# Binding a Cobalamin-Dependent Protein: A Minibinder Case Study

The target is a cobalamin-dependent protein from Actinomycetes, and the binder is a 94-residue minibinder.

Target sequence: MTIRAVLGMLGADVHNKGLRTFARRLRDRGAEVIYLGDHNTAARLAGAAVAEDADVVGVSFGMASYLEHCQRLVAALREIGAEDIPVMVGGLIHRADADALHQVGVAGVFTPGHTMDEVVAWLEETTGKPLGNSRPASAGWHGS

Starting binder sequence: SEEEKEKREKEMKEILRKIKEIFEKNPELVEEVIEKFKKLAEENGLVSFGIDDIENLEDLIYYIDWLIENYDEKLKGPVLLAKVALAIVLKKNQ

Backbone model:
């Protein structure tokens, strides 16, 4: 059973290299990743998460407007009955904003101080599903 | 001690402010810092959020400002960037 993640950039934020690399590294660890690119609305990202049966929705930010965008994403998930799908956020998140992000319903917050091992551990705990110690998927993992 | 940690963090923040000024005056150093920081971050297993988005001087300044405001000596990514930046500055002064 493989963790399925839906990842995308919200709104006008196009600082996407961090999220694209994260998507690749998460696949290397054994996750199935659906990457939706740039310019997603909260409604589109939430709808895709349900359609793909995602275990987690992930976004990243290179801009300071992340609180409002995260609030909209969590609200969009709630509107379609999918509030049980955790939202994770990555980027240059200010320490003072972590509580506010959790209050709007973000389940996990990751900054440049975190490691991929910490993210994997968090995903396994939050979803109840293992990722394993996979090497890059092209090297020998054919989980489908 | 907590007092010694606070002194070290204050000193690092002051160093980071000076490093920021050096990059503003010497933009030719920026590509080297970004390349080395990303390489070391990957080698140390850090997440790519924020780090891989650094592509130019404006991005680097934004990251350094974030680092100054959020510095904690236990954070591996910020500490790595500070060490790389300091090493490049010291090399240029020799």
């Amino acid at each position: 059973m493989t963790i399925r993640a839906v990842l995308g950039m919200l709104g006008a934020d196009v600082h996407n290299k961090g999220l694209r690399t994260f998507a690749r590294r998460l696949r290397d660890r054994g996750a199935e990743v659906i990457y939706l690119g740039d310019h997603n609305t909260a409604a589109r990202l939430a709808g895709a998460a349900v359609a793909e049966d995602a275990d987690v929705v992930g976004v990243s930010f290179g801009m300071a407007s992340y609180l409002e965008h995260c609030q909209r994403l969590v609200a969009a998930l709630r509107e379609i009955g999918a509030e049980d799908i955790p939202v994770m956020v990555g980027g240059l998140i200010h320490r003072a904003d972590a509580d506010a992000l959790h209050q709007v319903g973000v389940a996990g917050v990751f900054t440049p101080g975190h490691t991929m091992d910490e993210v994997v551990a968090w995903l396994e705990e939050t979803t109840g599903k293992p990722l394993g110690n996979s090497r890059p998927a092209s090297a020998g993992w054919h989980g489908s | 001690s907590e007092e010694e940690k606070e002194k070290r963090e204050k000193e690092m923040k002051e160093i980071l402010r000076k490093i920021k000024e050096i990059f503003e005056k010497n933009p030719e150093l920026v590509e080297e810092v970004i390349e080395k920081f990303k390489k070391l971050a990957e080698e140390n297993g850090l997440v790519s959020f924020g780090i891989d988005d650094i592509e130019n001087l404006e991005d680097l300044i934004y990251y350094i400002d974030w680092l100054i405001e959020n510095y904690d000596e236990k954070l591996k990514g910020p500490v790595l960037l500070a060490k790389v930046a300091l090493a490049i500055v010291l090399k240029k002064n020799q």

Every structure and every outcome described here was computed, not measured, so all statements about binding are predictions.

## 1. Ser48Leu/Trp66Tyr

The starting design served as the first working design. In it, the binder's loop residue Ser48 hydrogen-bonded to the backbone of target Gly18 and Phe22 and rested against Gly18 and Thr21. Trp66, on helix 3, hydrogen-bonded to the backbone of Leu92 and Ile93 and covered Leu92, Ile93, Thr111 and Pro112. The first candidate changed both.

The pair is predicted to be harmful, and the working design stayed as it was. Leu48 kept only faint contact with Gly18 and Thr21, while Tyr66 held the Ile93 backbone bond but lost the one to Leu92. A likely reason is that leucine's nonpolar side chain cannot replace serine's hydrogen bonds.

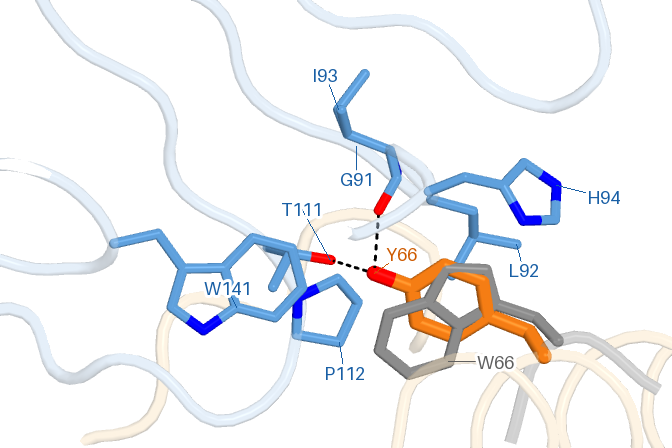
Close-up of Trp66Tyr, with the old side chain in gray, the new one in orange and target residues, including Leu92, Ile93, Thr111 and Pro112, in blue. The close-ups each come from a single predicted structure, whose polar contacts are dashed; only those that persist from model to model count as bonds in the text.

## 2. Val47Asn/Phe49Tyr

Both mutations fell in the binder's long loop. Val47 touched target Pro112, His114, Thr115 and Met116, and its backbone bonded to that of His114. Phe49 sat among Leu19, Phe22, Ser60, Met88, Gly90 and Phe110.

A large predicted loss followed, and neither mutation was kept. The modelled binding pose shifted. Asn47 now met only Pro112, and Tyr49 hydrogen-bonded to Ser60 but left most of its former neighbors. Polar groups probably suit these largely nonpolar surroundings poorly, though the two effects cannot be separated.

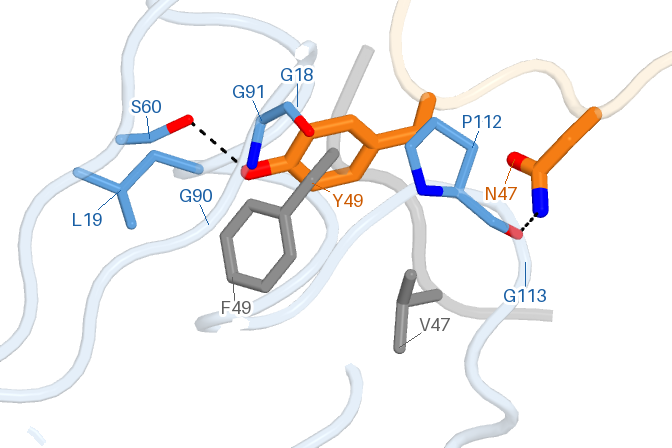
Close-up of Val47Asn and Phe49Tyr, with target residues including Gly18, Ser60, Gly91 and Pro112.

## 3. Ser48His/Tyr71Asp

Here Ser48, with its hydrogen bonds to the backbone of Gly18 and Phe22, was replaced by histidine. Tyr71, a loop residue after helix 3 that only grazed target Arg95, became aspartate.

This candidate is expected to hurt binding, and the working design was left unchanged. His48 touched Thr21 but made neither of serine's backbone bonds. Asp71 gained a hydrogen bond from its own backbone to Arg95, which did not offset the predicted loss. The bulkier histidine may simply fit less well beside Gly18.

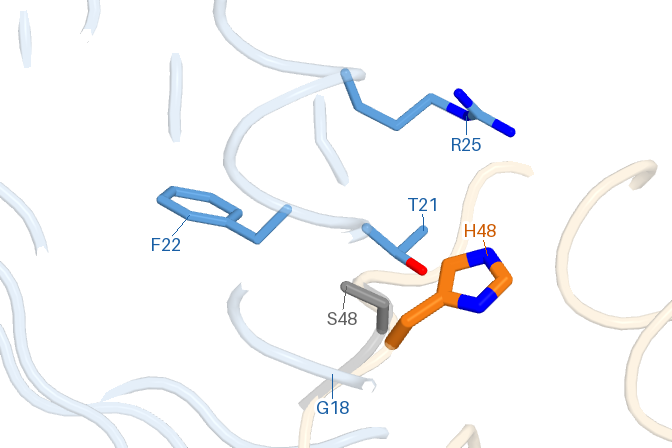
Close-up of Ser48His, with target residues Gly18, Thr21, Phe22 and Arg25.

## 4. Ser48Leu/Leu75Ser

Leucine was placed at position 48 again, this time alongside a change on helix 4, where the binder's Leu75 lay against target Gly113.

Predicted affinity is lower, so the pair was dropped. Leu48 touched Thr21 only, and Ser75 made little contact with Gly113. Nearby, Phe49 lost its contact with Phe110. The missing hydrogen bonds at position 48 are again a plausible cause, but the shorter side chain at 75 may have contributed.

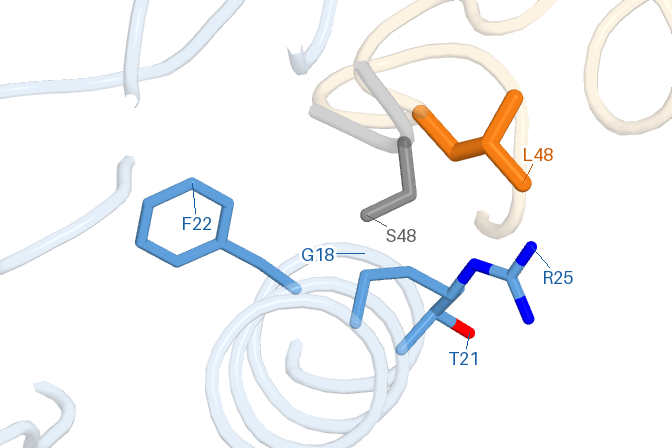
Close-up of Ser48Leu, with target residues Gly18, Thr21, Phe22 and Arg25.

## 5. Asp52Thr/Trp66Met

Asp52, in the binder's loop, touched target Lys17 and Thr21 and hydrogen-bonded to Thr21. Trp66 still bridged Leu92, Ile93, Thr111 and Pro112. Both were replaced.

The pair is predicted to weaken binding greatly, and it was not carried forward. Thr52 stayed engaged, with hydrogen bonds to the backbone of Lys17 and Gly18. Met66 kept contact with Leu92, Ile93 and Pro112 but lost Thr111 and both backbone bonds. Methionine is nonpolar and cannot restore those bonds, which may explain much of the loss.

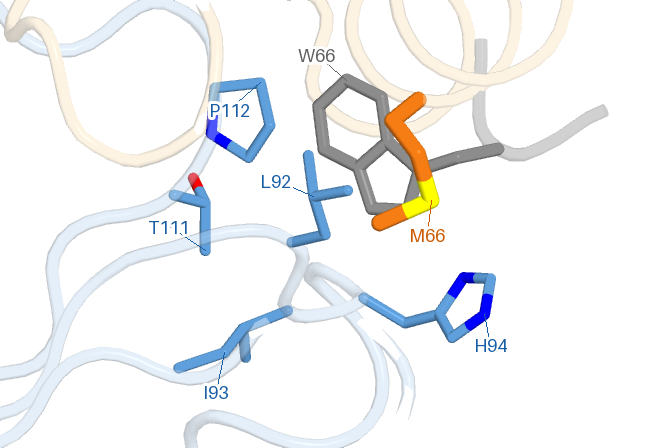
Close-up of Trp66Met, with target residues Leu92, Ile93, His94, Thr111 and Pro112.

## 6. Glu42Ile/Asn44Asp/Ile51Arg

On helix 2, Glu42 lay against target Arg25 and Asn44 made slight contact with Thr115. In the loop, Ile51 rested on Pro112. All three were mutated together.

The result is a predicted loss, and none of the three was retained. Ile42 hardly met Arg25, Asp44 had no lasting contact, and Arg51 left Pro112 and came close to Arg25. Placing one positive charge near another is a likely penalty, although this candidate does not show how much each mutation contributed.

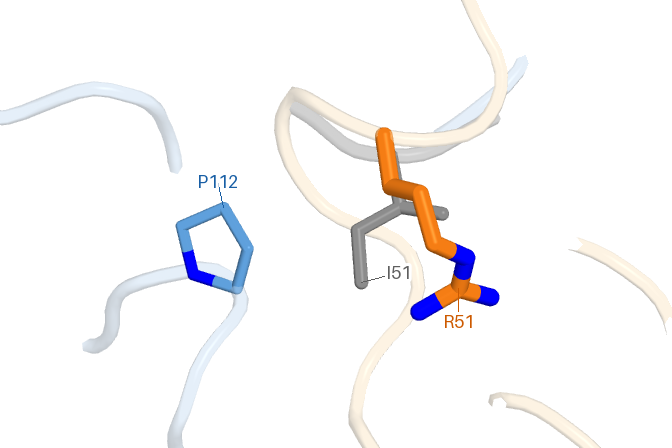
Close-up of Ile51Arg, with target residue Pro112.

## 7. Asp53Asn/Glu55Asp

Two acidic loop residues were altered. Asp53 touched target His15 and hydrogen-bonded to the backbone of Lys17 and Gly18; Glu55 formed a salt bridge with Lys17.

The pair is predicted to be harmless, with no real change in affinity, and the working design stood. Asn53 kept the backbone bonds and added one to His15, while Asp55 preserved the salt bridge. Both replacements are close in size and polarity to the originals, which fits the neutral result.

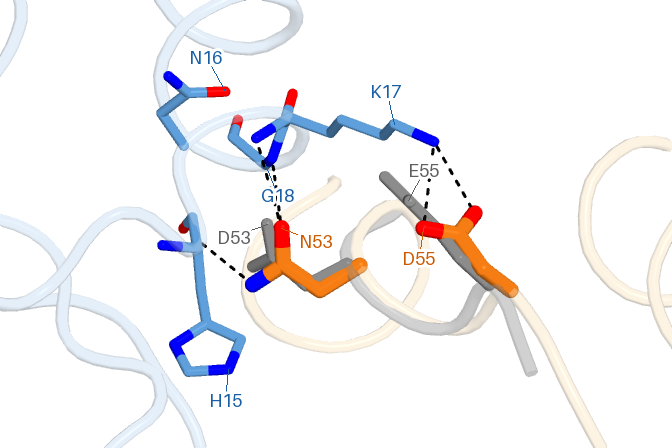
Close-up of Asp53Asn and Glu55Asp, with target residues His15, Asn16, Lys17 and Gly18.

## 8. Asp53Leu/Glu69Arg

Asp53 was tested again, now as leucine, giving up a side chain that bonded to the backbone of Lys17 and Gly18. On helix 3, Glu69, which only brushed target His94, became arginine.

Predicted affinity is about the same, and the working design was not replaced. Leu53 kept its contact with His15 but lost the hydrogen bonds, while Arg69 settled more firmly against His94. The new contact may have compensated for the lost bonds, or those bonds may matter little; the pair cannot say which.

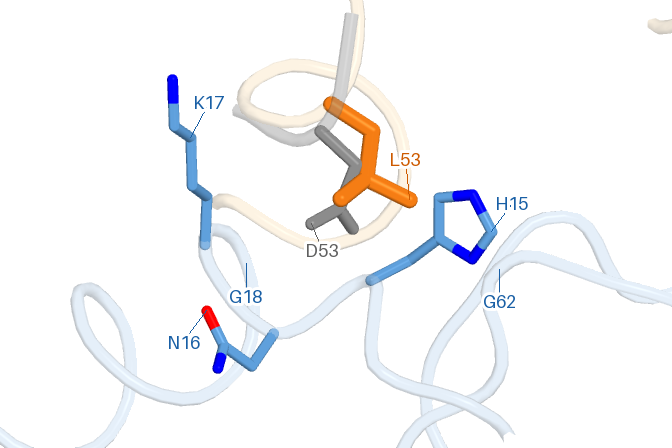
Close-up of Asp53Leu, with target residues including His15, Asn16, Lys17 and Gly18.

## 9. Lys74Arg/Leu75Gln

These neighboring mutations were on helix 4. Lys74 had no lasting contact with the target, and Leu75 lay against Gly113.

The pair is predicted to be helpful, and both mutations entered the working design. Even so, the modelled contacts hardly moved: Arg74 still had no steady partner, and Gln75 still touched Gly113. The contacts therefore do not explain the gain.

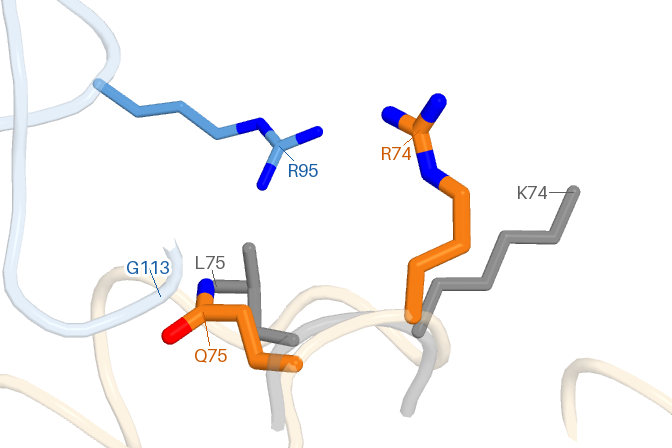
Close-up of Lys74Arg and Leu75Gln, with target residues Arg95 and Gly113.

## 10. Asp52Ala/Glu55Gln

Both mutations removed a negative charge near target Lys17. Asp52 touched Lys17 and hydrogen-bonded to Thr21, and Glu55 held its salt bridge with Lys17.

No meaningful change in binding is predicted, so the working design kept its original residues. Ala52 still touched Lys17 but lost Thr21. Gln55 exchanged the salt bridge for a hydrogen bond to the same lysine. That remaining polar link may be enough at this edge of the interface.

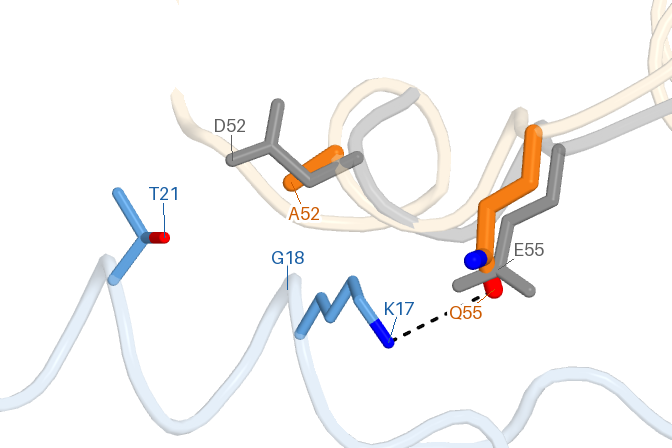
Close-up of Asp52Ala and Glu55Gln, with target residues Lys17, Gly18 and Thr21.

## 11. Phe49Tyr/Asn70Gln

Tyrosine was tried again at position 49, in the pocket lined by Leu19, Phe22, Ser60, Met88, Gly90 and Phe110. On helix 3, Asn70, which hydrogen-bonded to target His94 and to the backbone of Arg95, became glutamine.

Binding is predicted to be much weaker, and the pair was discarded. Tyr49 stayed in the pocket but lost Met88. Gln70 lost its side-chain bonds to both residues, leaving only a bond from its own backbone to Arg95. Tyrosine's added polar group may be costly in a mostly nonpolar pocket, but the change at 70 could share the blame.

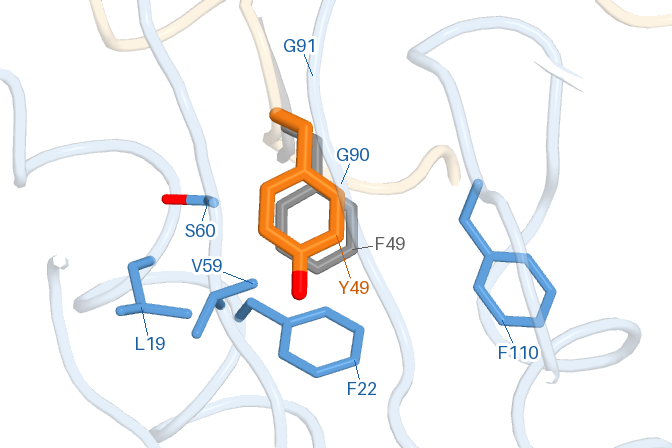
Close-up of Phe49Tyr, with target residues including Leu19, Phe22, Ser60, Gly90 and Phe110.

## 12. Glu24Lys/Gly45Asp/Lys76Glu

Gly45, in the binder's loop, offered only a backbone-to-backbone hydrogen bond with target Met116. Glu24 on helix 1 and Lys76 on helix 4 had no steady target contact. This candidate changed all three.

The predicted result is a gain, and all three mutations joined the working design. Asp45 kept the backbone bond, formed salt bridges with Arg25 and Arg29, and touched Thr115 and Met116, despite lying near the like-charged Asp117. Lys24 and Glu76 remained without contacts. A negative charge beside two arginines is the likeliest source of the gain, though it was not tested alone.

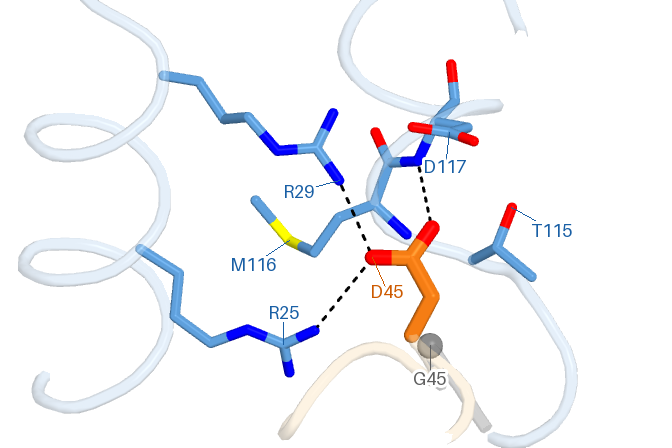
Close-up of Gly45Asp, with target residues Arg25, Arg29, Thr115, Met116 and Asp117.

## 13. Phe23Leu/Phe37Tyr

Neither original residue touched the target: Phe23 lay on the binder's helix 1 and Phe37 on helix 2.

The pair is expected to help, and both mutations were carried forward. Leu23 and Tyr37 likewise made no target contact. Elsewhere, Phe49 gained contact with Gly18 while Glu42 lost some of its contact with Arg25. These small shifts do not account for the improvement; an effect within the binder itself is possible but not shown.

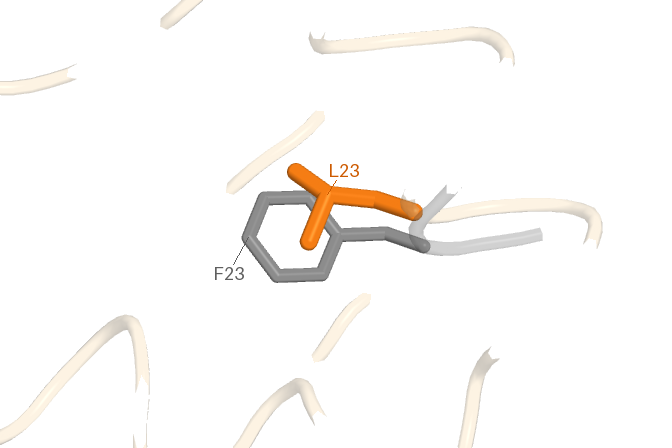
Close-up of Phe23Leu, with no target residue close enough to be drawn.

## 14. Glu42Thr/Leu46Lys/Glu69Pro

In the working design, Glu42 formed a salt bridge with target Arg24. Leu46 touched Gly113, and its backbone bonded to Arg25. Glu69, on helix 3, had slight contact with His94. All three were replaced.

The combination is predicted to be strongly harmful, and the working design was retained. Thr42 lost the salt bridge, Lys46 kept its backbone bond but not Gly113, and Pro69 barely met Arg95. Proline tends to disrupt helices, and lysine adds positive charge near arginines; either could have contributed.

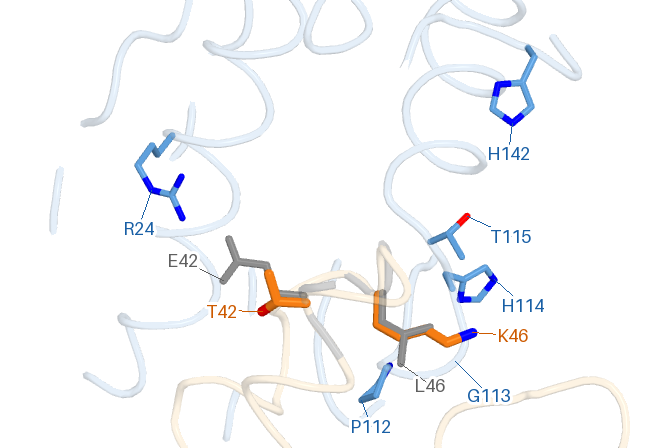
Close-up of Glu42Thr and Leu46Lys, with target residues including Arg24, Gly113, His114 and Thr115.

## 15. Asn44Phe/Asp53Asn/Arg74Lys

Asn44 touched target Trp141. Asp53 met His15 and Lys17 and bonded to the backbone of Asn16, Lys17 and Gly18. Arg74, now engaged, touched Gly113 and His114 and formed a salt bridge with Glu118. The candidate altered all three.

Predicted affinity is essentially unchanged, and none of the mutations was adopted. Phe44 lost Trp141, Asn53 kept most of its backbone bonds, and Lys74 held Gly113 and His114 without the salt bridge. Similar polarity at 53 and the same charge at 74 may explain the tolerance.

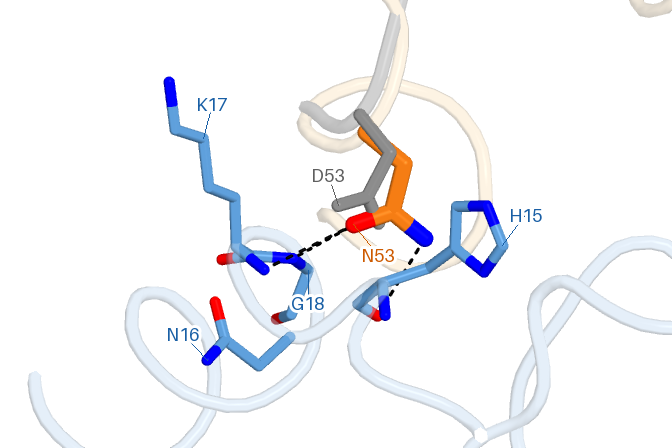
Close-up of Asp53Asn, with target residues His15, Asn16, Lys17 and Gly18.

## 16. Ser48Trp/Tyr62His

Ser48 still bonded to the backbone of Gly18 and Phe22, and Tyr62 on helix 3 lay against target Leu92. Tryptophan and histidine took their places.

The pair is predicted to weaken binding severely, and it was rejected. Trp48 found no stable contact, and His62 only skimmed Leu92. Asp45 also lost its contact with Thr115 and a backbone bond to Met116. Tryptophan is probably too large for the place serine occupied.

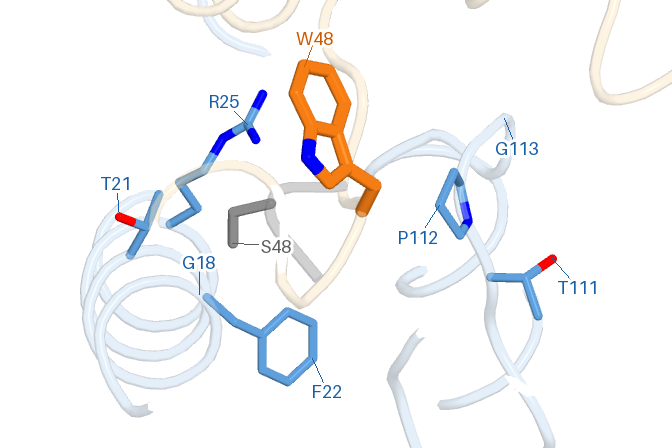
Close-up of Ser48Trp, with target residues including Gly18, Thr21, Phe22 and Arg25.

## 17. Trp66Met/Asn70His

Methionine returned at position 66, replacing the tryptophan that spanned Leu92, Ile93, Thr111 and Pro112. Along the same helix, Asn70, bonded to His94 and to the backbone of Arg95, became histidine.

Another large predicted loss resulted, and the working design did not change. Met66 touched only Leu92 and His94 and made no hydrogen bonds. His70 kept the Arg95 backbone bond and gained one to Ile93, but lost His94. The loss of tryptophan's broad, aromatic contact is a likely factor.

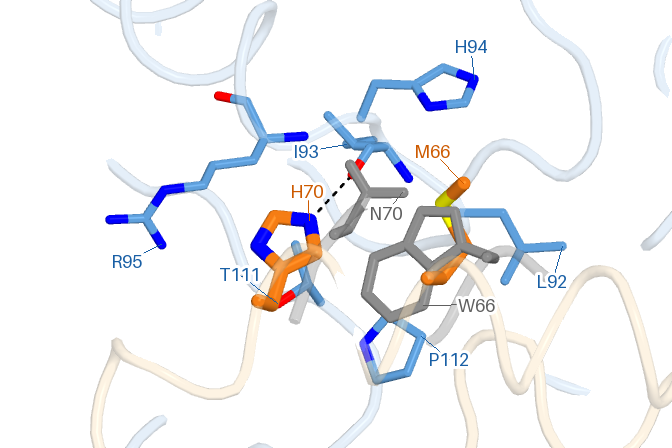
Close-up of Trp66Met and Asn70His, with target residues including Leu92, Ile93, His94 and Arg95.

## 18. Glu42Tyr/Leu46Ile

Glu42 held its salt bridge with target Arg24, while Leu46 touched Gly113 and bonded through its backbone to Arg25. Tyrosine and isoleucine replaced them.

The pair is predicted to be neutral, so neither was adopted. Tyr42 lost the salt bridge but gained contact with Thr21 and Arg25, along with a backbone bond to Arg25. Ile46 kept its backbone bond and lost Gly113. Tyrosine's new contacts may have balanced the missing charge.

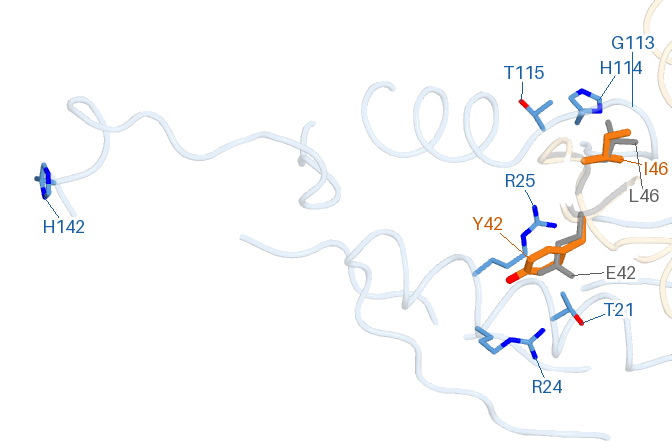
Close-up of Glu42Tyr and Leu46Ile, with target residues including Thr21, Arg24, Arg25 and Gly113.

## The Final Design

The best design overall was the working design left by the thirteenth candidate. It carries Phe23Leu, Glu24Lys, Phe37Tyr, Gly45Asp, Lys74Arg, Leu75Gln and Lys76Glu, and its predicted affinity is far higher than that of the start.

Final binder sequence: SEEEKEKREKEMKEILRKIKEILKKNPELVEEVIEKYKKLAEENDLVSFGIDDIENLEDLIYYIDWLIENYDERQEGPVLLAKVALAIVLKKNQ

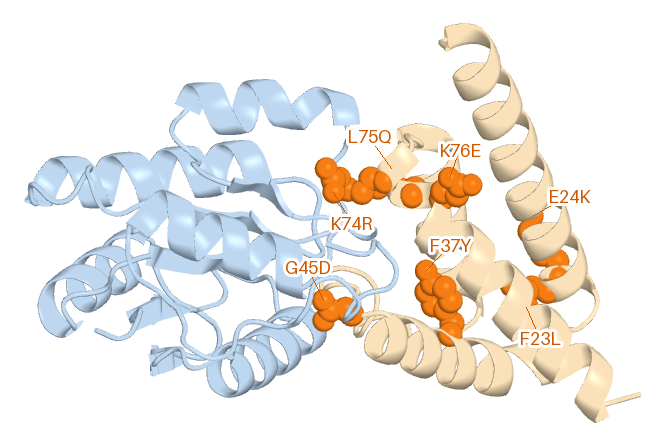
The whole final complex, with the target in pale blue, the binder in pale orange and the side chains that differ from the start as orange spheres.

## What This Target Wants from a Binder

The predictions favor a binder loop that meets the target with small, nonpolar and acidic residues in particular places. At position 48 they favor serine, which bonds to the backbone of Gly18 and Phe22. Leucine, histidine and tryptophan all lost those bonds and fared worse, though always alongside another mutation.

Position 49 appears to want phenylalanine in its mostly nonpolar pocket; tyrosine accompanied a large predicted loss both times. Valine at 47 and isoleucine at 51 also look suitable near Pro112, but each was challenged only once, in combination. At 45, an acidic residue is favored beside Arg25 and Arg29. Added positive charge near those arginines is best avoided.

On helix 3, position 66 favors tryptophan, which combines broad contact with hydrogen bonds. Tyrosine was worse and methionine far worse. Asparagine at 70 is a sensible choice for reaching His94 and Arg95, but its replacements were tested only with other damaging or suspect changes.

Other positions seem more forgiving. Near Lys17, changes at 53 and 55 were predicted to be neutral, as was alanine at 52. Position 42 accepted tyrosine, though isoleucine and threonine appeared in poorer combinations. Arginine and glutamine at 74 and 75 came with a gain, as did mutations away from the interface, for reasons the contacts do not reveal.